Designing an antibody against HesB

The target is the Fe-S cluster assembly protein HesB from a Streptosporangiales bacterium.

Target sequence: MLALTDNAVSVIRQLASTTETPETTGVRIATSDEETLSLALAPEATDGDQVVENQGARVYLAGDAATLLNDRTLDAAVEEDGSVQFFVAPDAPETPQEG

Starting antibody Fv, with each chain numbered sequentially: VH: EVQLVESGGGLVKPGGSLKLSCAASGFTFSNFAMSWVRQSPEKRLEWVATISPNGGITYYPDSVKGRFTISRDNAKNTLYLQMSSLRSDDTAIYYCTRDLMLLFVLGYWGQGTILTVSS VL: DIVVTQSPKFMSTSAGDRVSITCKARQDISLFLNWYQQKPGQSPKLLIYRASFRHTGVPDRFTGSGSGTDFTLTISSVQSEDVADYFCQQERTVHMTFGAGTKLELK

A model of the two together, with the target as the first chain:
């Protein structure tokens, strides 16, 4: 199952709350023909989606995205210009890497 | 089409420093994590560094930690590797790589630039 | 770091043969195993990711299988252009590691 960092939870909740959208609004992740992940707000799950929920943040995983992201961690950051950047990370080693 | 072109390799004495560059084109550079991977003369592949899409998070193996710094300039579509305290076992071809979509899937590789460290 | 071990180190085969290369991880890495091809004089190229997904443009004669600790790359009918070194790579953690490689030659 895909895990969400505290940053990702916070960002997803913020994105879902800044529009006039249903309470079920979350981020939907799908694969593209170009072997990239596409992320967009979705008001609800599509039939066949895997649903990940953590502390009011919802992620909907379509098709191959659910398989490819299984046992990974979704993280997020807000850039200085206000744009949101999501990224997927493997598990950290036992010793933290500080750069 | 994804293109990655490394440059900056050369001959350096032990203890020296060198900065590698990788010019990226054919994709939105700031959307992707980037890595450096090296290949020894014995053909062994070793991961060297990874940097997140916005540059805020970096990862290194113990073999280079504290000596190498990965960085990126998203305005210039360029990835960098600053290397210092170089040793003979840093001799390798250094490849710039772009993540596919799952942070450590090395989807696209440049042609490499050669670093030789010798006295 | 997670060690992955490839076998065989060398393989000599005839065009049209079916060949398999194995990669064994010392611990469970789920599906986090990728395969690369490096033709003589070229950089590595991704073949298979997440154990079984073919990268765009990879011929369907290349298949990956396995999970957990044991993984296999199979070439169903070897072509002359498949002469290369093949590497597996685990990405279960941020500290990715590569196998030592398998050299495939034609007789």
């Amino acid at each position: 199952m895909l895990a969400l960092t505290d940053n990702a939870v916070s960002v997803i909740r913020q994105l879902a709350s800044t529009t006039e959208t249903p309470e079920t609004t979350g981020v939907r992740i799908a694969t593209s023909d170009e072997e990239t992940l596409s992320l967009a707000l979705a008001p609800e799950a599509t039939d066949g989606d895997q649903v990940v929920e953590n502390q009011g943040a919802r992620v909907y995983l379509a098709g191959d995205a659910a398989t490819l992201l299984n046992d990974r961690t979704l993280d997020a950051a807000v850039e200085e210009d206000g744009s949101v950047q999501f990224f997927v990370a493997p598990d950290a080693p036992e010793t933290p890497q500080e750069g | 089409e994804v293109q990655l072109v490394e440059s900056g390799g050369g001959l350096v004495k032990p203890g020296g420093s060198l900065k590698l560059s990788c010019a990226a084109s054919g994709f939105t550079f700031s959307n992707f994590a980037m890595s450096w991977v090296r290949q020894s003369p014995e053909k062994r592949l070793e991961w060297v560094a990874t940097i997140s899409p916005n540059g805020g998070i970096t990862y290194y193996p113990d073999s280079v930690k504290g000596r190498f710094t990965i960085s990126r300039d998203n305005a210039k579509n360029t990835l960098y590797l600053q290397m210092s305290s170089l040793r003979s076992d840093d001799t390798a071809i250094y490849y710039c790589t772009r993540d596919l979509m799952l942070l450590f899937v090395l989807g696209y590789w440049g042609q490499g630039t050669i670093l030789t460290v010798s006295s | 770091d997670i060690v992955v071990t490839q076998s065989p180190k060398f393989m000599s085969t005839s065009a049209g043969d079916r060949v398999s290369i194995t990669c064994k991880a010392r611990q469970d890495i789920s599906l986090f195993l990728n395969w690369y091809q490096q033709k003589p004089g070229q950089s590595p190229k991704l073949l298979i990711y997440r154990a079984s997904f073919r990268h765009t443009g990879v011929p369907d004669r290349f298949t990956g299988s396995g999970s957990g600790t044991d993984f296999t790359l199979t070439i169903s009918s070897v072509q002359s252009e498949d002469v290369a070194d093949y590497f597996c790579q685990q990405e279960r953690t941020v500290h990715m590691t590569f196998g030592a490689g398998t050299k495939l030659e034609l007789k």

Every structure and binding effect here is a computer prediction, not a measurement.

1. Is light-chain Y49N likely to strengthen binding? Result: No, it probably weakens it greatly. In the reference, our best design so far, this framework tyrosine hydrogen-bonds to target Glu35 and rests against Glu35 and Leu68. With asparagine, no reliable complex emerges, perhaps because the short amide lacks the ring's reach and surface.

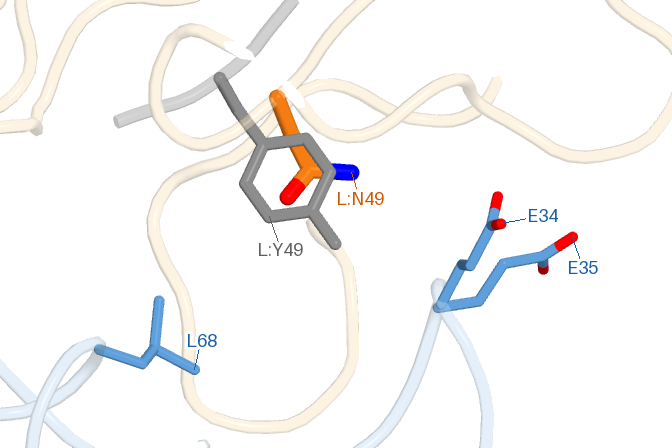
Light-chain Y49N near target Glu34, Glu35 and Leu68, with the old side chain gray, the new one orange and the target blue. Dashes in these pictures mark polar contacts in a single prediction; the text counts only contacts that most of the models share.

2. Do heavy-chain F32I, L102P and L103I make a better or a worse binder? Result: Neither; predicted binding stays comparable, and the reference stands. Heavy-chain position 32 has no stable contact either way. In CDR-H3, Pro102 meets target Leu37, and Ile103 meets Leu37 and Leu68, where the original leucines made no consistent contact. These hydrophobic pairings bring no net gain.

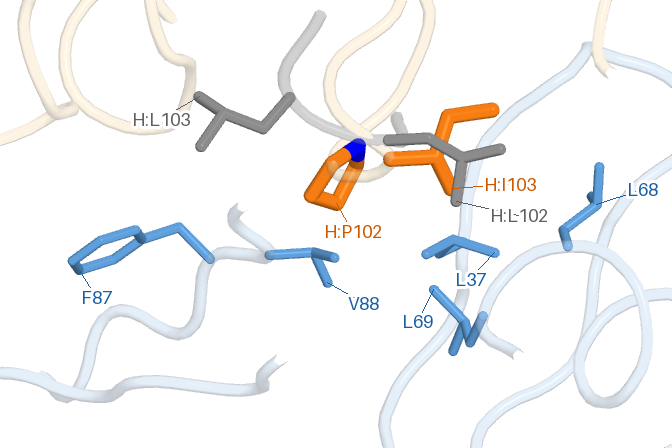
Heavy-chain L102P and L103I near target Leu37, Leu68 and Leu69, with the old binder overlaid on the new pose.

3. Does light-chain F53L reduce binding? Result: Yes, it is predicted to. Phe53 in CDR-L2 lies against Asp64, Thr67 and Leu68 on a target helix, while the leucine variant cannot be placed with confidence. Leucine is hydrophobic too, so the ring's broad, flat face may be what matters.

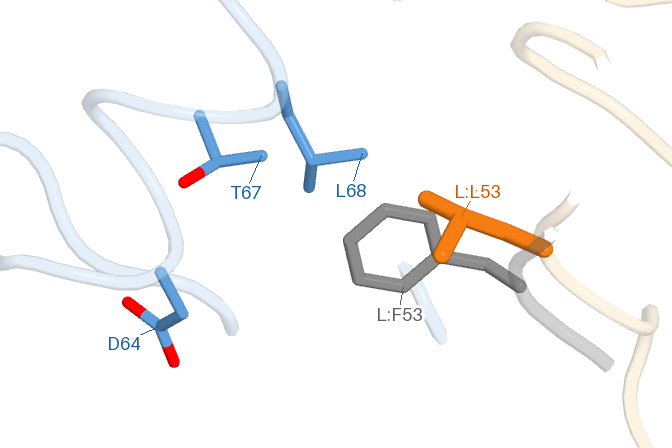
Light-chain F53L beside target Asp64, Thr67 and Leu68.

4. Are heavy-chain L102A and light-chain S30G favourable changes? Result: They are predicted to be neutral and are not kept. Heavy-chain Ala102 grazes target Val88, which heavy-chain Phe104 now also contacts. In CDR-L1, glycine gives up serine's faint touch on target Asp71. Neither original side chain had much contact to lose.

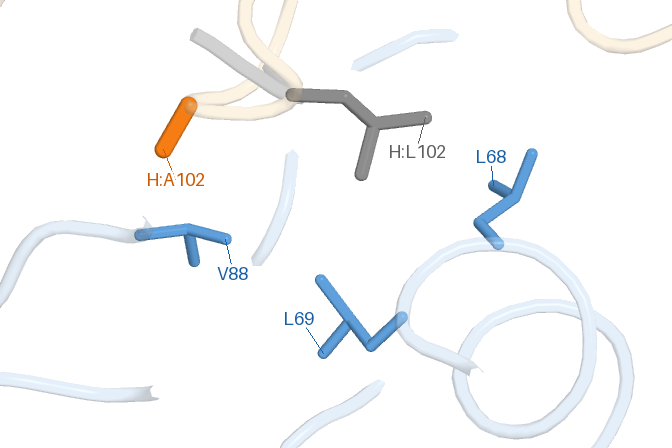
Heavy-chain L102A near target Leu68, Leu69 and Val88.

5. Does a variant with heavy-chain L102V and light-chain R92L and T93S at least match the reference? Result: No, it is predicted to fall far short, with no dependable pose. In CDR-L3, Arg92 forms a salt bridge with target Asp91, despite sitting near the like-charged Arg72. Light-chain Thr93 and heavy-chain Leu102 touch little. Removing that bridge is a plausible cause, though it is not tested alone.

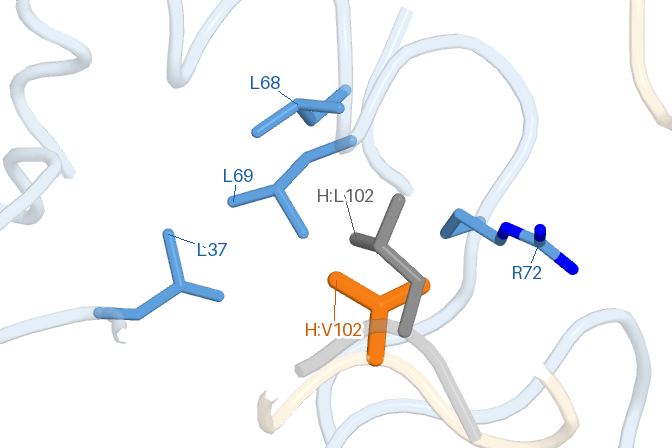
Heavy-chain L102V near target Leu37, Leu68, Leu69 and Arg72.

6. Are heavy-chain S30T and light-chain F32Y and F53G likely to strengthen binding? Result: No, they probably weaken it sharply, and the pose is uncertain. In the reference, heavy-chain Ser30 makes a backbone hydrogen bond to target Gln85, and light-chain Phe32 leans on target Asp71 and Arg72. Those substitutions are conservative, whereas F53G removes the ring against the helix. Round 3 makes it the leading suspect.

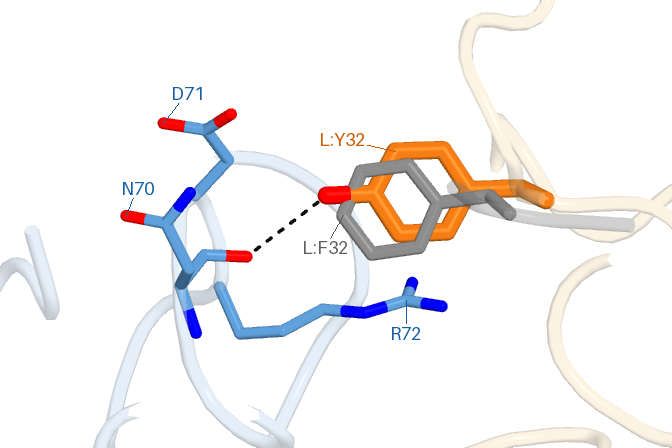
Light-chain F32Y beside target Asn70, Asp71 and Arg72.

7. Do heavy-chain M101K and light-chain T93Y make a better or a worse binder? Result: A better one by prediction, and the new reference. Heavy-chain Met101 touches target Glu35, Thr36 and Leu37; lysine keeps only Thr36, but neighbouring Leu102 now settles against target Leu37, Leu39 and Phe86. Light-chain Tyr93 covers target Asp91, Ala92 and Pro93, where threonine only brushed the loop, and light-chain Arg92 no longer crowds target Arg72. Either substitution could be responsible.

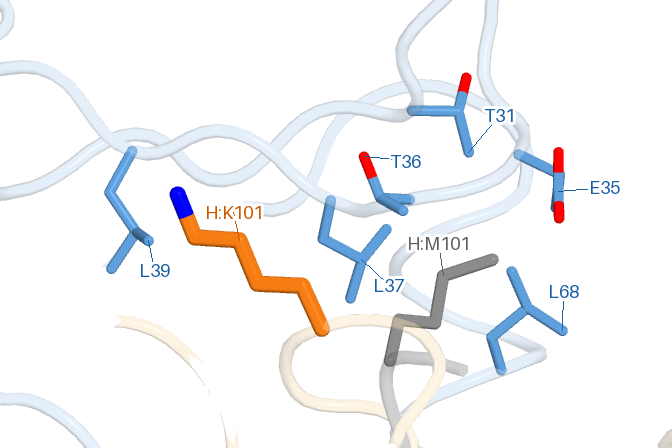
Heavy-chain M101K near target Glu35, Thr36, Leu37 and Leu39.

8. Do heavy-chain F104Y and light-chain Y93M reduce binding? Result: Yes, predicted binding drops steeply, leaving no trustworthy pose. Heavy-chain Phe104 sits against target Phe87 and Pro90, a nonpolar setting that may not suit an added hydroxyl. Methionine also replaces the ring lying along target Asp91 to Pro93, so the blame cannot be divided.

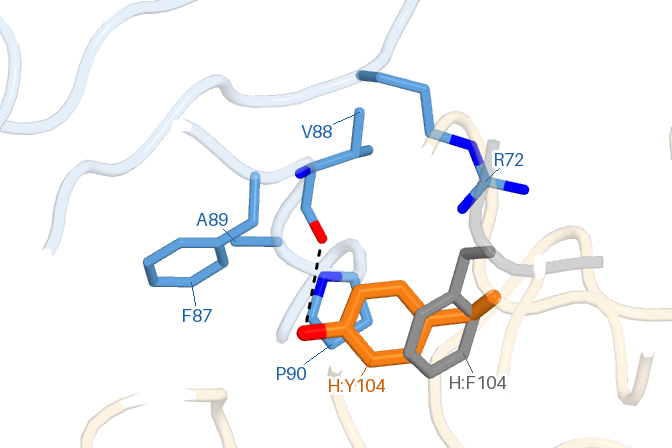
Heavy-chain F104Y near target Phe87, Ala89 and Pro90.

9. Are heavy-chain Y59V and light-chain L31E and Y93F favourable? Result: No, they are predicted to be strongly unfavourable, and the binder finds no convincing placement. Valine removes a CDR-H2 ring that contacts target Phe87. Glutamate brings negative charge to an already acidic target, where leucine skimmed Thr67. Light-chain position 93 loses only a hydroxyl. Any of these could contribute.

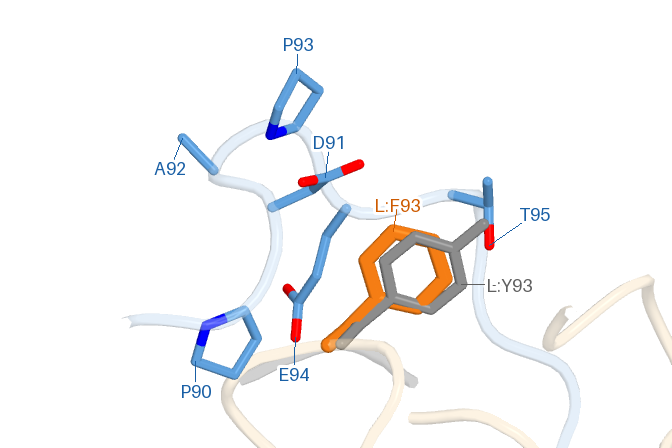
Light-chain Y93F beside the target stretch from Pro90 to Thr95.

10. Does light-chain E91D at least match the reference? Result: Yes, it is predicted to surpass it by far, and it is carried forward. Like glutamate, aspartate forms a salt bridge with target Arg72 alongside a backbone hydrogen bond. Elsewhere, heavy-chain Asn54 loses its hydrogen bond to target Glu79. These contacts do not explain the gain, although the shorter acid may hold the pairing with less strain.

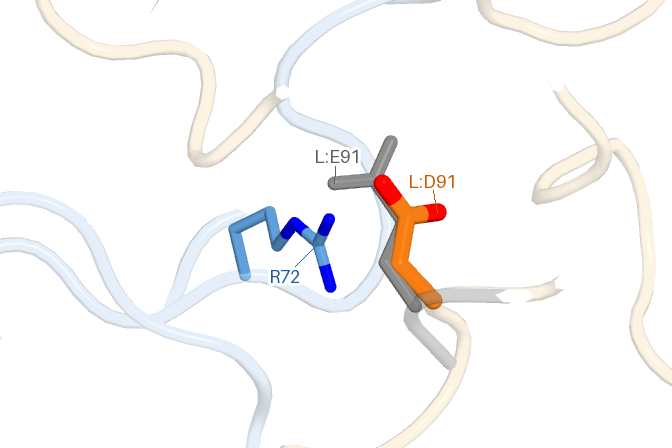
Light-chain E91D beside target Arg72.

11. Are heavy-chain A33H and K101L and light-chain L31E likely to strengthen binding? Result: No, they probably weaken it severely. Heavy-chain His33 meets target Phe87 as alanine did, but heavy-chain Ser52, Ile57 and Phe104 all lose that ring, which suggests crowding. Heavy-chain Leu101 only grazes target Thr36 and Leu37, and light-chain Glu31 loses leucine's slight contact with Thr67. A new hydrogen bond from light-chain Arg50 to the Thr67 backbone does not compensate.

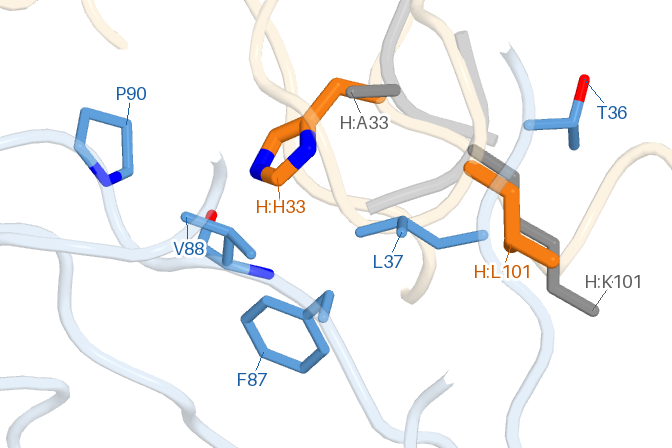
Heavy-chain A33H and K101L near target Thr36, Leu37 and Phe87.

12. Do heavy-chain S52K and N54R make a better or a worse binder? Result: A worse one, by prediction. In CDR-H2, Lys52 keeps serine's contact with target Phe87 and adds a salt bridge to Asp75, while Arg54 presses on Glu79 and Gln85, which asparagine only brushed. However, heavy-chain Ile57 loses target Phe87 and light-chain Val94 loses target Pro90. The long side chains may cost more in fit than they gain in attraction.

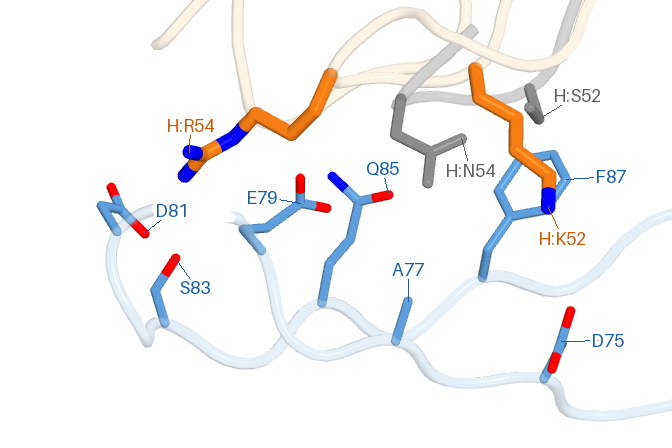
Heavy-chain S52K and N54R near target Asp75, Glu79, Gln85 and Phe87.

13. Does light-chain R50K reduce binding? Result: Yes, the prediction says it does. Both side chains touch target Leu68 and hydrogen-bond to its backbone. Lysine also bonds to the Thr67 backbone and avoids arginine's closeness to target Arg72, while heavy-chain Asn54 regains its bond to target Glu79. The contacts look improved and leave the decline unexplained.

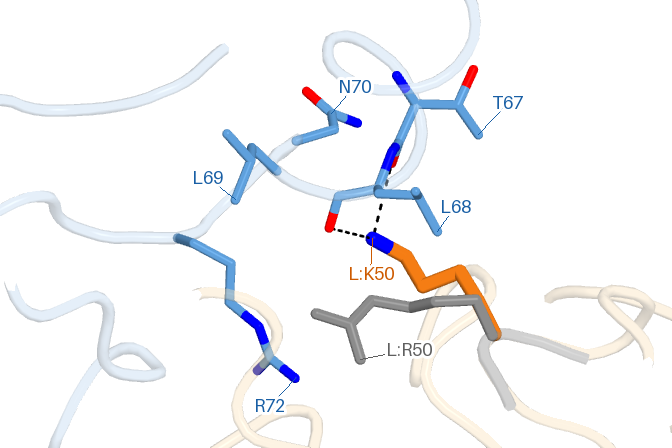
Light-chain R50K near target Thr67, Leu68 and Arg72.

14. Are heavy-chain N31S and light-chain Y93T and V94T favourable? Result: Yes, they are predicted to help, and all are kept. Heavy-chain position 31 stays out of steady contact. Light-chain position 93 returns to threonine, trading contact with target Pro93 for a light touch on Pro90 and Asp91, and Thr94 meets Pro90 as valine did. Heavy-chain Lys101 now forms a salt bridge with target Glu35, which may explain the gain, though no single substitution can be credited.

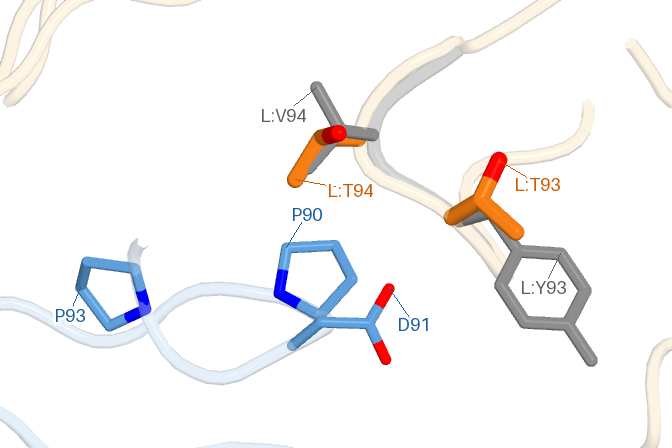
Light-chain Y93T and V94T beside target Pro90, Asp91 and Pro93.

15. Does a variant with heavy-chain P53F and L102F and light-chain T94Y at least match the reference? Result: No, it is expected to fall far short. Heavy-chain Phe53 keeps proline's contacts with target Gln85 and Phe87, and Phe102 adds Phe87 to leucine's partners, but light-chain Tyr94 barely reaches target Pro90. Heavy-chain Ser30 and Asn54 lose their backbone hydrogen bonds to Gln85, and Tyr59 loses Phe87. Despite new light-chain contacts with target Glu35, the added bulk seems to disturb the fit.

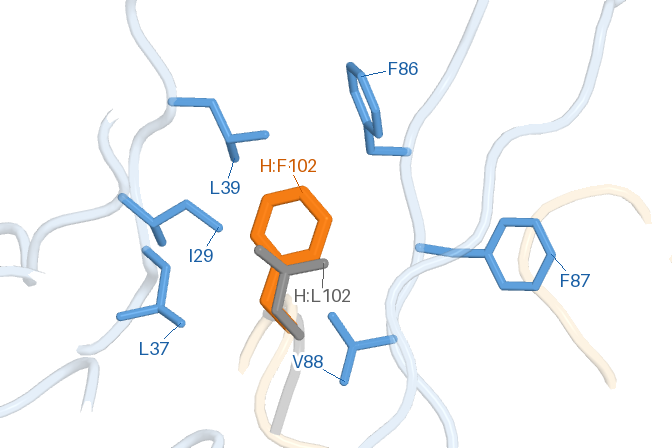
Heavy-chain L102F among target Ile29, Leu37, Leu39, Phe86, Phe87 and Val88.

The best design comes from round 14, with a confidently modelled interface and far better predicted binding than the start. It carries heavy-chain N31S and M101K and light-chain E91D and V94T.

Final sequence: VH: EVQLVESGGGLVKPGGSLKLSCAASGFTFSSFAMSWVRQSPEKRLEWVATISPNGGITYYPDSVKGRFTISRDNAKNTLYLQMSSLRSDDTAIYYCTRDLKLLFVLGYWGQGTILTVSS VL: DIVVTQSPKFMSTSAGDRVSITCKARQDISLFLNWYQQKPGQSPKLLIYRASFRHTGVPDRFTGSGSGTDFTLTISSVQSEDVADYFCQQDRTTHMTFGAGTKLELK

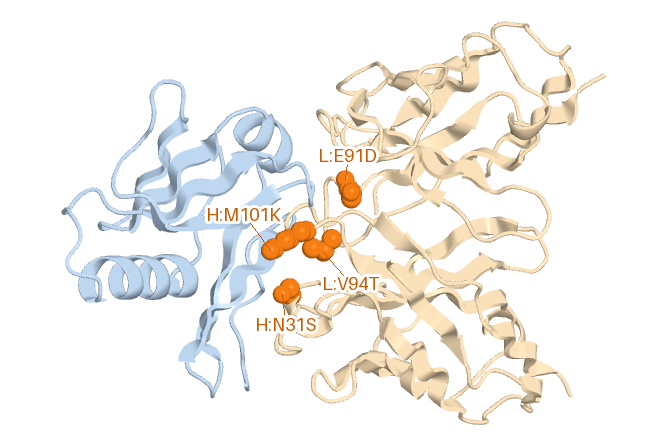
The final complex, with the target pale blue, the binder pale orange and side chains that differ from the start as orange spheres.

So what does HesB want? On the heavy-chain side, the predictions favor a close fit around target Phe87, with compact Ala33, Ser52 and Pro53 and larger Ile57, Tyr59 and Phe104. Heavy-chain Leu102 covers the hydrophobic patch of target Leu37, Leu39, Phe86 and Val88, and Leu103 reaches target Leu37 and Leu68. Nearby, heavy-chain Lys101 pairs with target Glu35, and the Ser30 and Asn54 backbones bond to target Gln85.

On the light-chain side, they favor aromatic Tyr49 and Phe53 against the helix bearing target Leu68, arginine over lysine at position 50, and the short acid Asp91 facing target Arg72. These preferences have the clearest support, since each is tested alone.

The predictions argue against shrinking those light-chain rings and, less directly, against adding bulk around target Phe87 or glutamate at light-chain position 31. An extra salt bridge or hydrogen bond does not by itself promise better predicted binding, especially when the surrounding fit suffers.